Refining a nanobody against an MmyB-like regulator protein

The target is an MmyB-like transcription regulator ligand binding domain-containing protein from Actinomycetes: MLRREPMLSSRVLVWQEMQGLSDEEVLTVIPSYHPIWRDADPEVIVFANTSAAHGNFRAWARITVLADHALRESGRATVDRQVLGWVFSRLGGEP

The starting nanobody is: EVQLLESGGGLVQPGGSLRLSCAASGFTFKLYYMSWVRQAPGKGPEWVSGINWHGGEAYYADSVQGRFTISRDNSKNTLYLQMNSLRAEDTAVYYCARNTGAGPPRDGRGGNSYSRGQGTLVTVSS

Structure prediction before any mutation:
Amino acid sequence: MLRREPMLSSRVLVWQEMQGLSDEEVLTVIPSYHPIWRDADPEVIVFANTSAAHGNFRAWARITVLADHALRESGRATVDRQVLGWVFSRLGGEP
Amino acid sequence: EVQLLESGGGLVQPGGSLRLSCAASGFTFKLYYMSWVRQAPGKGPEWVSGINWHGGEAYYADSVQGRFTISRDNSKNTLYLQMNSLRAEDTAVYYCARNTGAGPPRDGRGGNSYSRGQGTLVTVSS
Repeated sequence: MLRREPMLSSRVLVWQEMQGLSDEEVLTVIPSYHPIWRDADPEVIVFANTSAAHGNFRAWARITVLADHALRESGRATVDRQVLGWVFSRLGGEP
Repeated sequence: EVQLLESGGGLVQPGGSLRLSCAASGFTFKLYYMSWVRQAPGKGPEWVSGINWHGGEAYYADSVQGRFTISRDNSKNTLYLQMNSLRAEDTAVYYCARNTGAGPPRDGRGGNSYSRGQGTLVTVSS
């Protein structure tokens, strides 16, 4: 008789969440994730992934929140290297 | 610097076919959506076709759907447009274009948001 185990279900859910995205896969996912990335140069998105996010979903979410805030405060239209410089400084020293 | 060099244009009769090529350099080709844009004599630019960075999704204007096929070879940094069943109204200068944003080439883009080459002339005439 086959029986469902709670631990197996929990392990599957945790495992699914930890998969990282390659630099190329982020180009498919990130512009759809949040509109601040739609008009960004694809090389800026790849740079953020190689330098900080490393395909990690939680890291991308945090970078997006910081970048969105930076755009609102600065009045800039798109995420560029300058905006990412500010974002990266906040990742290391988040208040 | 971005360089795009279109080729393959020429004179062809209605119903004929042409294959356009675009050699790209000066940027990491495989990261960018690419497009073909055309400009007929006395008309404004018209977006013709687009393709995502890996070539898995292609988009077409209604006027060319079913007749034109866009493709890319990222190992050769080359964009292609296969044009079949050509009509007189397809007569135009065709431009290879690199989209600047990460989103689809047809929507969500303010103003002119791509780089293009010098173009290649396609004339469809009896």

Numbering runs sequentially along each chain, without an antibody scheme. The site spans helical target residues from Glu24 to Val46 and a loop, Asp39 to Asp41. In the binder's CDR1, Thr28 hydrogen-bonds to target Glu43, Lys30 forms a salt bridge with Glu24, and Leu31 and Tyr32 lie against the site. Trp53 in CDR2 covers target Glu24 and Leu27, while Ala102 and Gly103 in CDR3 pair with the target's backbone.

All structures and binding effects here are predicted by computation, not measured in a laboratory. Each step alters the working design, the best so far, and is kept only if predicted affinity rises.

Step 1. Tyr32Ile/Asp107Tyr makes predicted affinity fall sharply. Binder Tyr32 hydrogen-bonds to target Asp41 and rests against Asp41, Pro42 and Glu43, whereas Asp107 only grazes Arg38. The variant cannot be placed reliably, perhaps because isoleucine lacks both ring and hydroxyl, though the two changes are not separated.

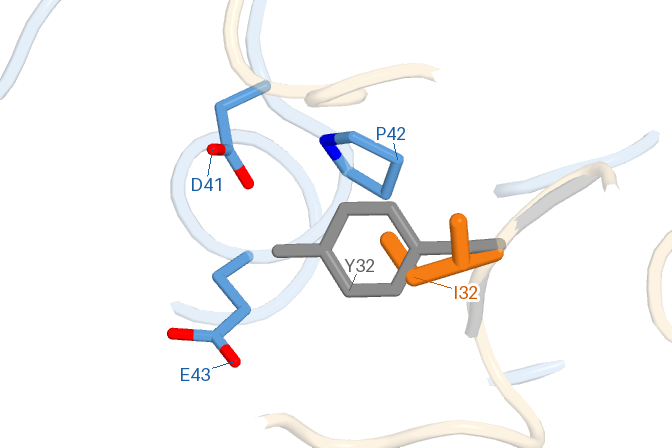
Tyr32Ile is overlaid on the earlier pose, with the old side chain gray, the new one orange, and target Asp41, Pro42 and Glu43 blue. Each close-up shows one of several predicted models, with close polar atoms joined by dashes; the text counts only contacts that most of the models share.

Step 2. With Ala102Gly/Pro104Ser, predicted affinity falls steeply. Binder Ala102 touches target Pro31 and makes backbone hydrogen bonds with Arg38 and Ala40; Pro104 brushes Arg38. No dependable complex emerges, possibly because both changes loosen a loop that must hold its shape.

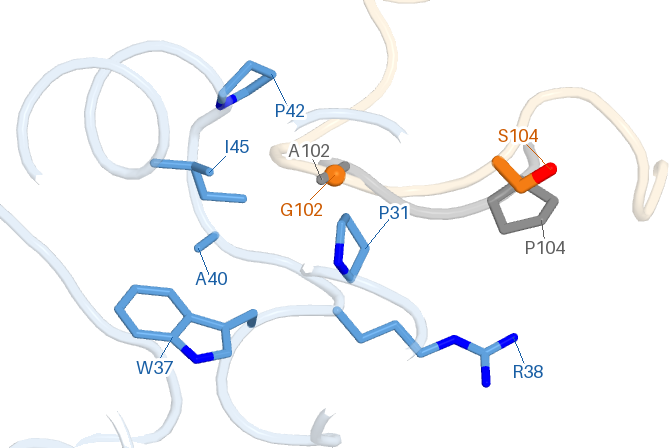
Ala102Gly/Pro104Ser is shown with target Pro31, Arg38 and Ala40.

Step 3. Trp53Gln/Asp107Glu leaves predicted affinity about level. Binder Trp53 covers target Glu24 and Leu27 and hydrogen-bonds to target Thr28, while glutamine merely skims Leu27. Glu107 makes no lasting contact, and the binder's own Thr28 loses its bond to Glu43. The large indole ring therefore seems dispensable.

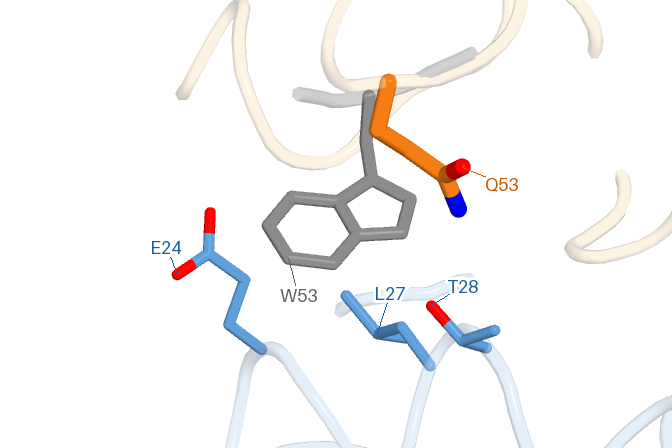
Trp53Gln appears beside target Glu24, Leu27 and Thr28.

Step 4. Thr100Asn raises predicted affinity and enters the working design. Both residues only graze the target from Asp39 to Pro42, but binder Ala102 gains contact with Pro42. Asparagine may act indirectly, by adjusting how CDR3 sits.

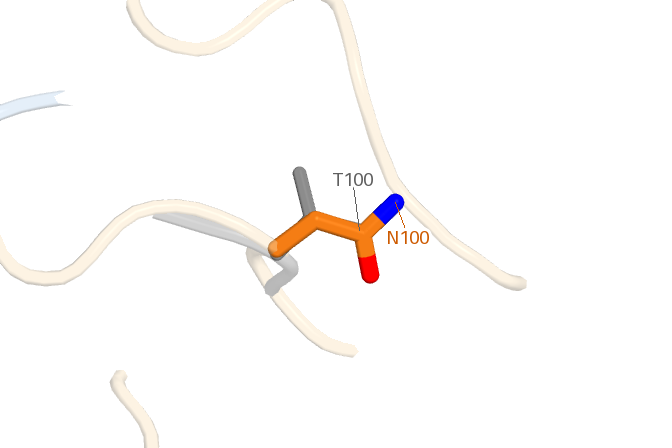
Thr100Asn is shown in close-up.

Step 5. Ala102Asn/Pro104Ile brings a large fall in predicted affinity, with no reliable pose. In the working design, Ala102 fits against target Pro31 and Pro42, and Pro104 makes a backbone hydrogen bond to Arg38. A larger, polar asparagine may suit those nonpolar rings poorly, and losing the binder's proline may also matter.

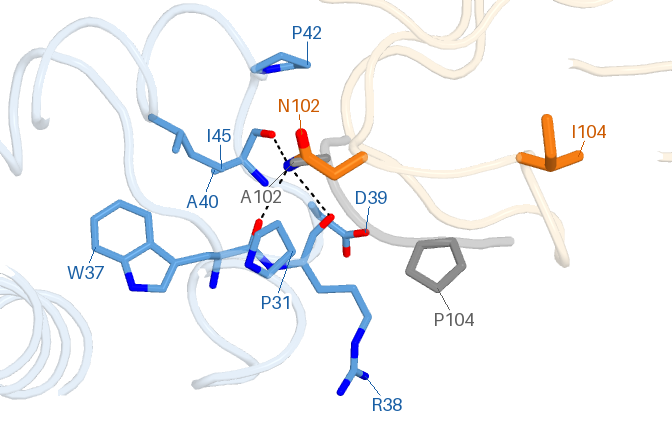
Ala102Asn/Pro104Ile is drawn with target Pro31, Arg38 and Pro42.

Step 6. After Leu31Trp/Gly103Met, predicted affinity falls. Trp31 keeps leucine's contacts with target Leu27 and Glu43 and adds Val46; Met103 keeps the backbone bond to Arg38 and leans on Pro31 and Arg38. However, binder Trp53 leaves Leu27, Ala102 leaves Pro42, and Pro104 loses its bond to Arg38. The added bulk appears to displace its neighbours.

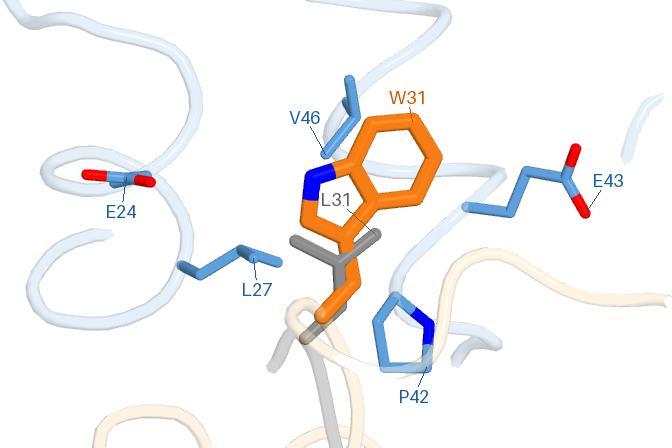
Leu31Trp is shown among target Leu27, Glu43 and Val46.

Step 7. Lys30Asn/Ala102Trp lowers predicted affinity greatly and leaves the pose uncertain. Binder Lys30 has no persistent contact at this stage, so the likelier cause is tryptophan, which is probably too large for alanine's place against target Pro31 and Pro42.

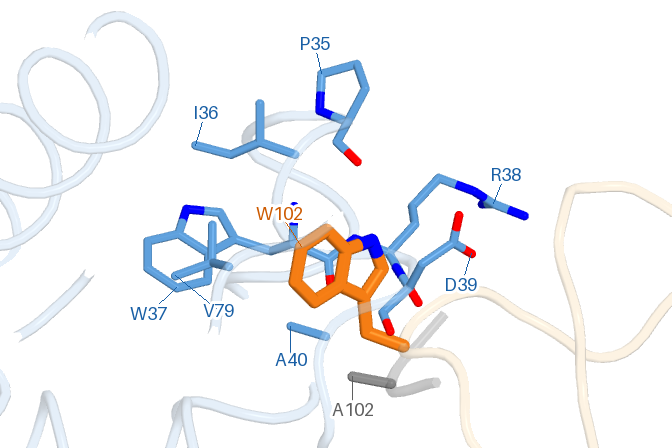
Ala102Trp is overlaid on the earlier pose near target Trp37, Arg38 and Ala40.

Step 8. With Tyr32Lys alone, predicted affinity falls sharply, and no convincing complex forms. Lysine might seem a match for target Asp41 and Glu43, but charge apparently cannot replace tyrosine's hydrogen bond to Asp41 and its flat contact with Asp41 and Pro42.

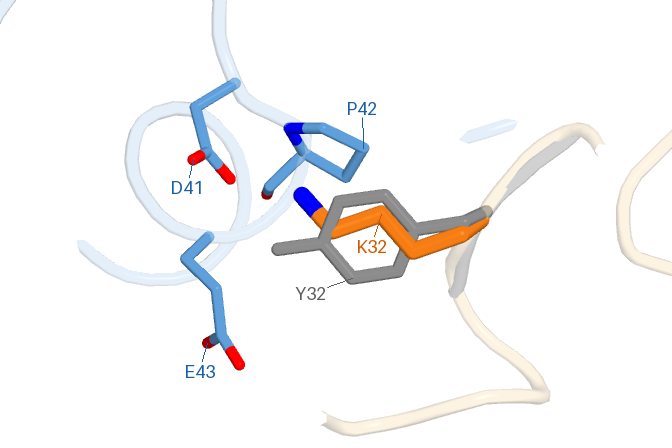
Tyr32Lys is overlaid on the earlier pose beside target Asp41, Pro42 and Glu43.

Step 9. Leu31Tyr/Asn112Asp produces a large rise in predicted affinity, and both changes are kept. Tyr31 reaches target Val46 as well as Leu27 and Glu43. Where Asn112 makes no lasting contact, Asp112 forms a salt bridge with target Arg38, despite the like charge of nearby Asp39. Binder Tyr32 also gains contact with Glu43, and Arg106 with Arg38. Broader packing, charge pairing or both could explain the gain.

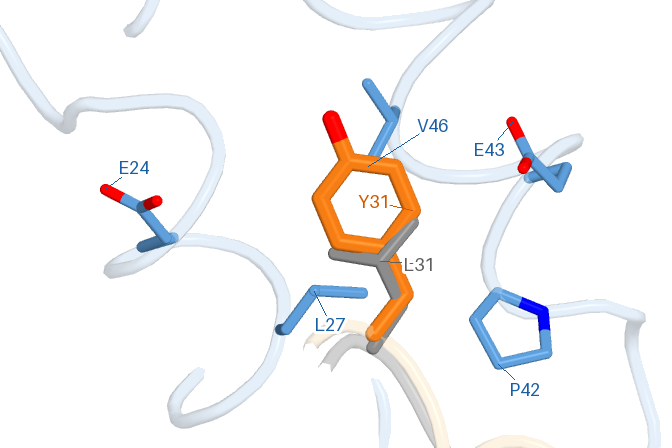
Leu31Tyr appears with target Leu27, Glu43 and Val46.

Step 10. With Trp53Leu/His54Gln, predicted affinity rises, and the pair joins the working design. Leu53 keeps a nonpolar contact with target Leu27 but gives up Glu24, and position 54 trades a glancing touch on target Thr28 for one on Glu24. Binder Tyr32 loses Glu43. These contacts do not explain the improvement.

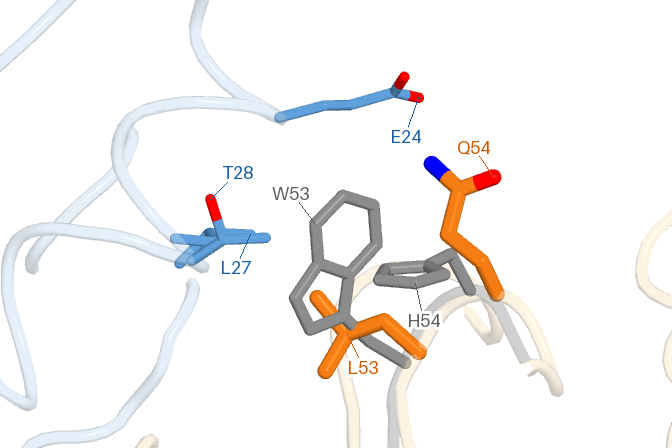
Trp53Leu/His54Gln is drawn beside target Glu24, Leu27 and Thr28.

Step 11. Tyr31Trp/Gly101Val lowers predicted affinity. Tryptophan meets the same target residues as tyrosine, and valine presses on target Asp39, which glycine only brushes. Binder Thr28 loses its bond to Glu43 and Arg106 its packing against Arg38, suggesting that one or both larger residues disturb the fit.

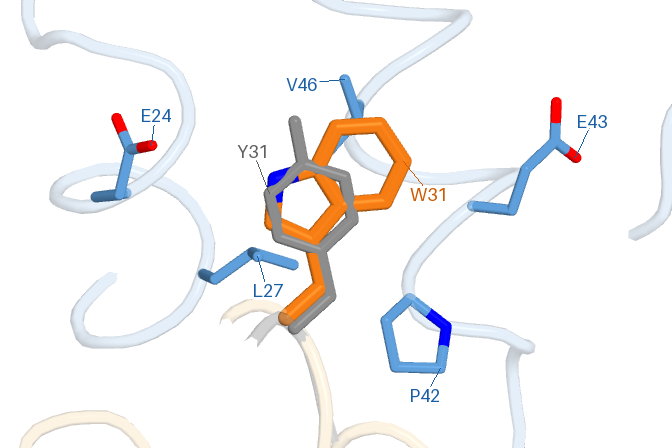
Tyr31Trp is shown with target Leu27, Glu43 and Val46.

Step 12. Under Asn100Ile/Gly103Ala, predicted affinity falls steeply. Ile100 loses asparagine's light contacts with target Ala40 to Pro42, while Ala103 keeps the backbone bond to Arg38 and adds packing there. Although binder Tyr32 regains Glu43, Ala102 leaves Pro42, and Arg38 loses its bond to Pro104 and its packing with Arg106. Either change could be shifting CDR3.

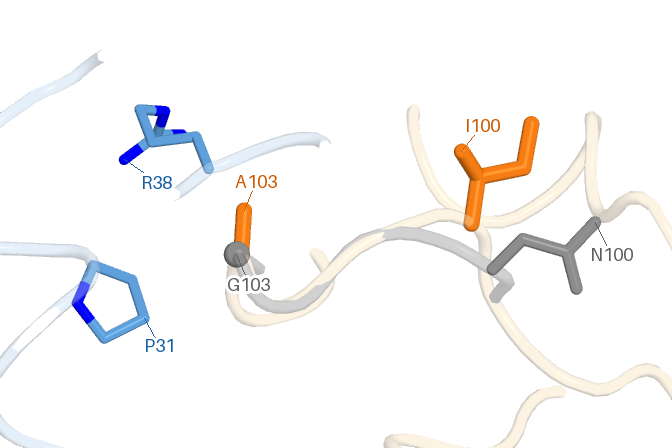
Asn100Ile/Gly103Ala appears with target Pro31 and Arg38.

Step 13. Tyr31Arg causes a large fall in predicted affinity, and the variant has no trustworthy pose. Tyrosine lies across target Leu27, Glu43 and Val46, a partly nonpolar patch that probably suits a ring better than a flexible, charged chain, despite the acids nearby.

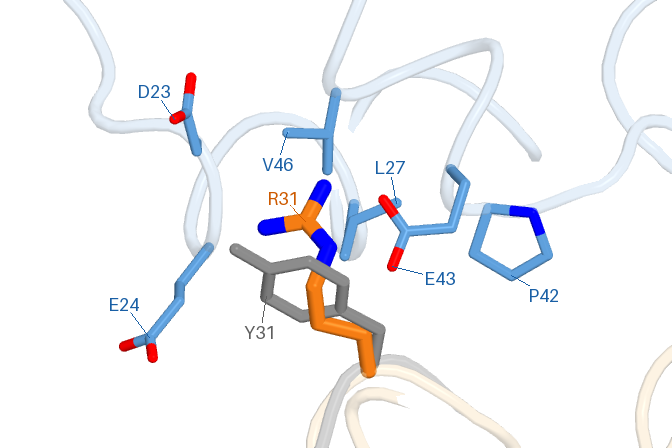
Tyr31Arg is overlaid on the earlier pose among target Glu24, Leu27, Glu43 and Val46.

Step 14. Pro104Asp leaves predicted affinity essentially unchanged, so proline stays. Its backbone bond to target Arg38 gives way to a faint contact. Binder Arg106 loses its salt bridge with Asp39 and its packing against Arg38, but also escapes that arginine's like charge, so the effects may offset one another.

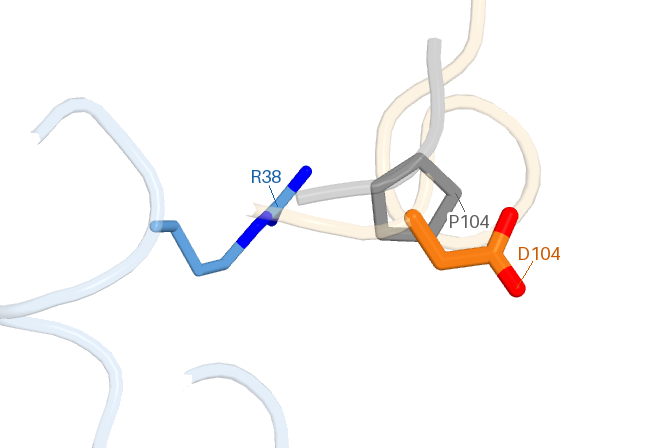
Pro104Asp is shown beside target Arg38.

Step 15. With Tyr31Arg/Gly101Gln, predicted affinity falls sharply and the binder cannot be positioned with confidence. Replacing the ring on target Leu27, Glu43 and Val46 with arginine does this alone in step 13. Little can thus be learned about position 101, where glycine skims the target loop.

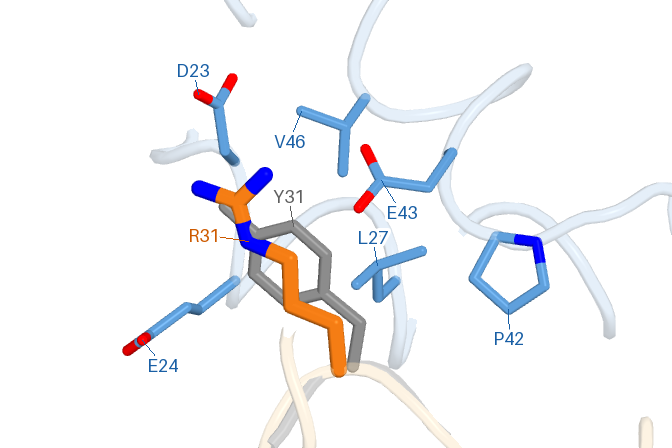
Tyr31Arg is overlaid on the earlier pose near target Leu27, Glu43 and Val46.

Step 16. Ala102Leu/Asp112Glu lowers predicted affinity greatly. Leucine reaches target Ile45 in addition to Pro31 and Pro42, but the backbone bonds from binder positions 102 to 104 disappear, as does Arg106's packing against Arg38. Glu112 loses what is by now only a slight contact with Arg38. The longer side chain at 102 plausibly props the backbones apart.

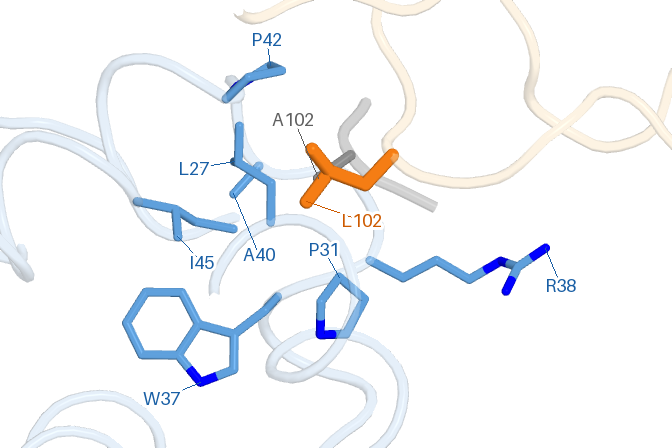
Ala102Leu is drawn among target Pro31, Arg38, Pro42 and Ile45.

Step 17. Gly101Thr/Ala102Val sends predicted affinity steeply down. Thr101 settles against target Asp39, Val102 adds contacts with Arg38 and Ile45, and binder Tyr32 regains Glu43. Yet positions 102 to 104 again lose their backbone bonds, which extra packing seems unable to replace.

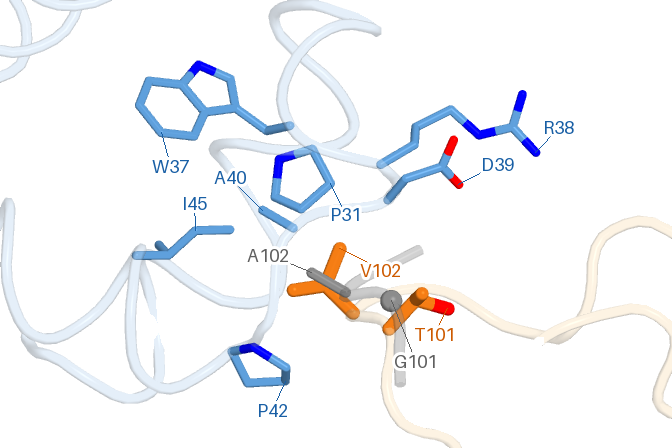
Gly101Thr/Ala102Val appears with target Pro31, Arg38, Asp39, Pro42 and Ile45.

Step 18. After Tyr31Gly/Tyr32Phe, predicted affinity falls sharply, with no dependable pose. Glycine removes the ring covering target Leu27, Glu43 and Val46, and phenylalanine lacks the hydroxyl that presumably bonds to Asp41. Either loss may be responsible.

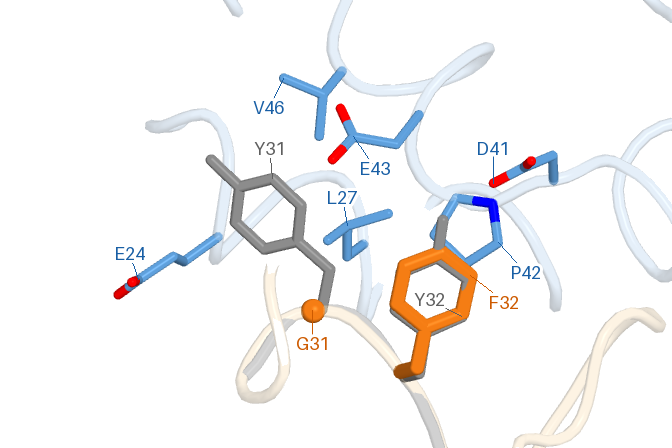
Tyr31Gly/Tyr32Phe is overlaid on the earlier pose with target Leu27, Asp41, Glu43 and Val46.

The best design overall is that of step 10, which carries Leu31Tyr/Trp53Leu/His54Gln/Thr100Asn/Asn112Asp. Its interface is confidently modelled, and its predicted affinity is far above the starting level. Its sequence is: EVQLLESGGGLVQPGGSLRLSCAASGFTFKYYYMSWVRQAPGKGPEWVSGINLQGGEAYYADSVQGRFTISRDNSKNTLYLQMNSLRAEDTAVYYCARNNGAGPPRDGRGGDSYSRGQGTLVTVSS

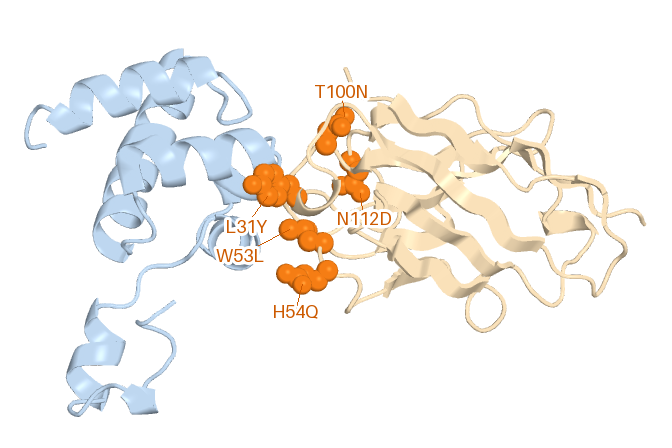
The final complex shows the target in pale blue and the binder in pale orange, with changed side chains as orange spheres.

Against this target, the predictions favor two main anchors. One is a pair of tyrosines in CDR1: Tyr31 covers target Leu27, Glu43 and Val46, and Tyr32 rests on Pro42 while hydrogen-bonding to Asp41. The other is the CDR3 backbone, bonded to target Arg38 and Ala40 through the small residues Ala102 and Gly103, with Asn100 preferred to threonine nearby. Around them, binder Thr28 and Lys30 meet target Glu43 and Glu24, and Leu53 suffices against Leu27. Leu53, Gln54 and Asp112 are favored only as parts of paired changes, while position 104 tolerates aspartate.

The predictions disfavor arginine at binder position 31 and lysine at 32, however acidic the site looks. Every variant that replaces Ala102, enlarges Gly101 or Gly103, or puts tryptophan at 31 also fares worse, though always alongside another change. Added side-chain contact appears to be a poor trade here whenever it costs backbone hydrogen bonds.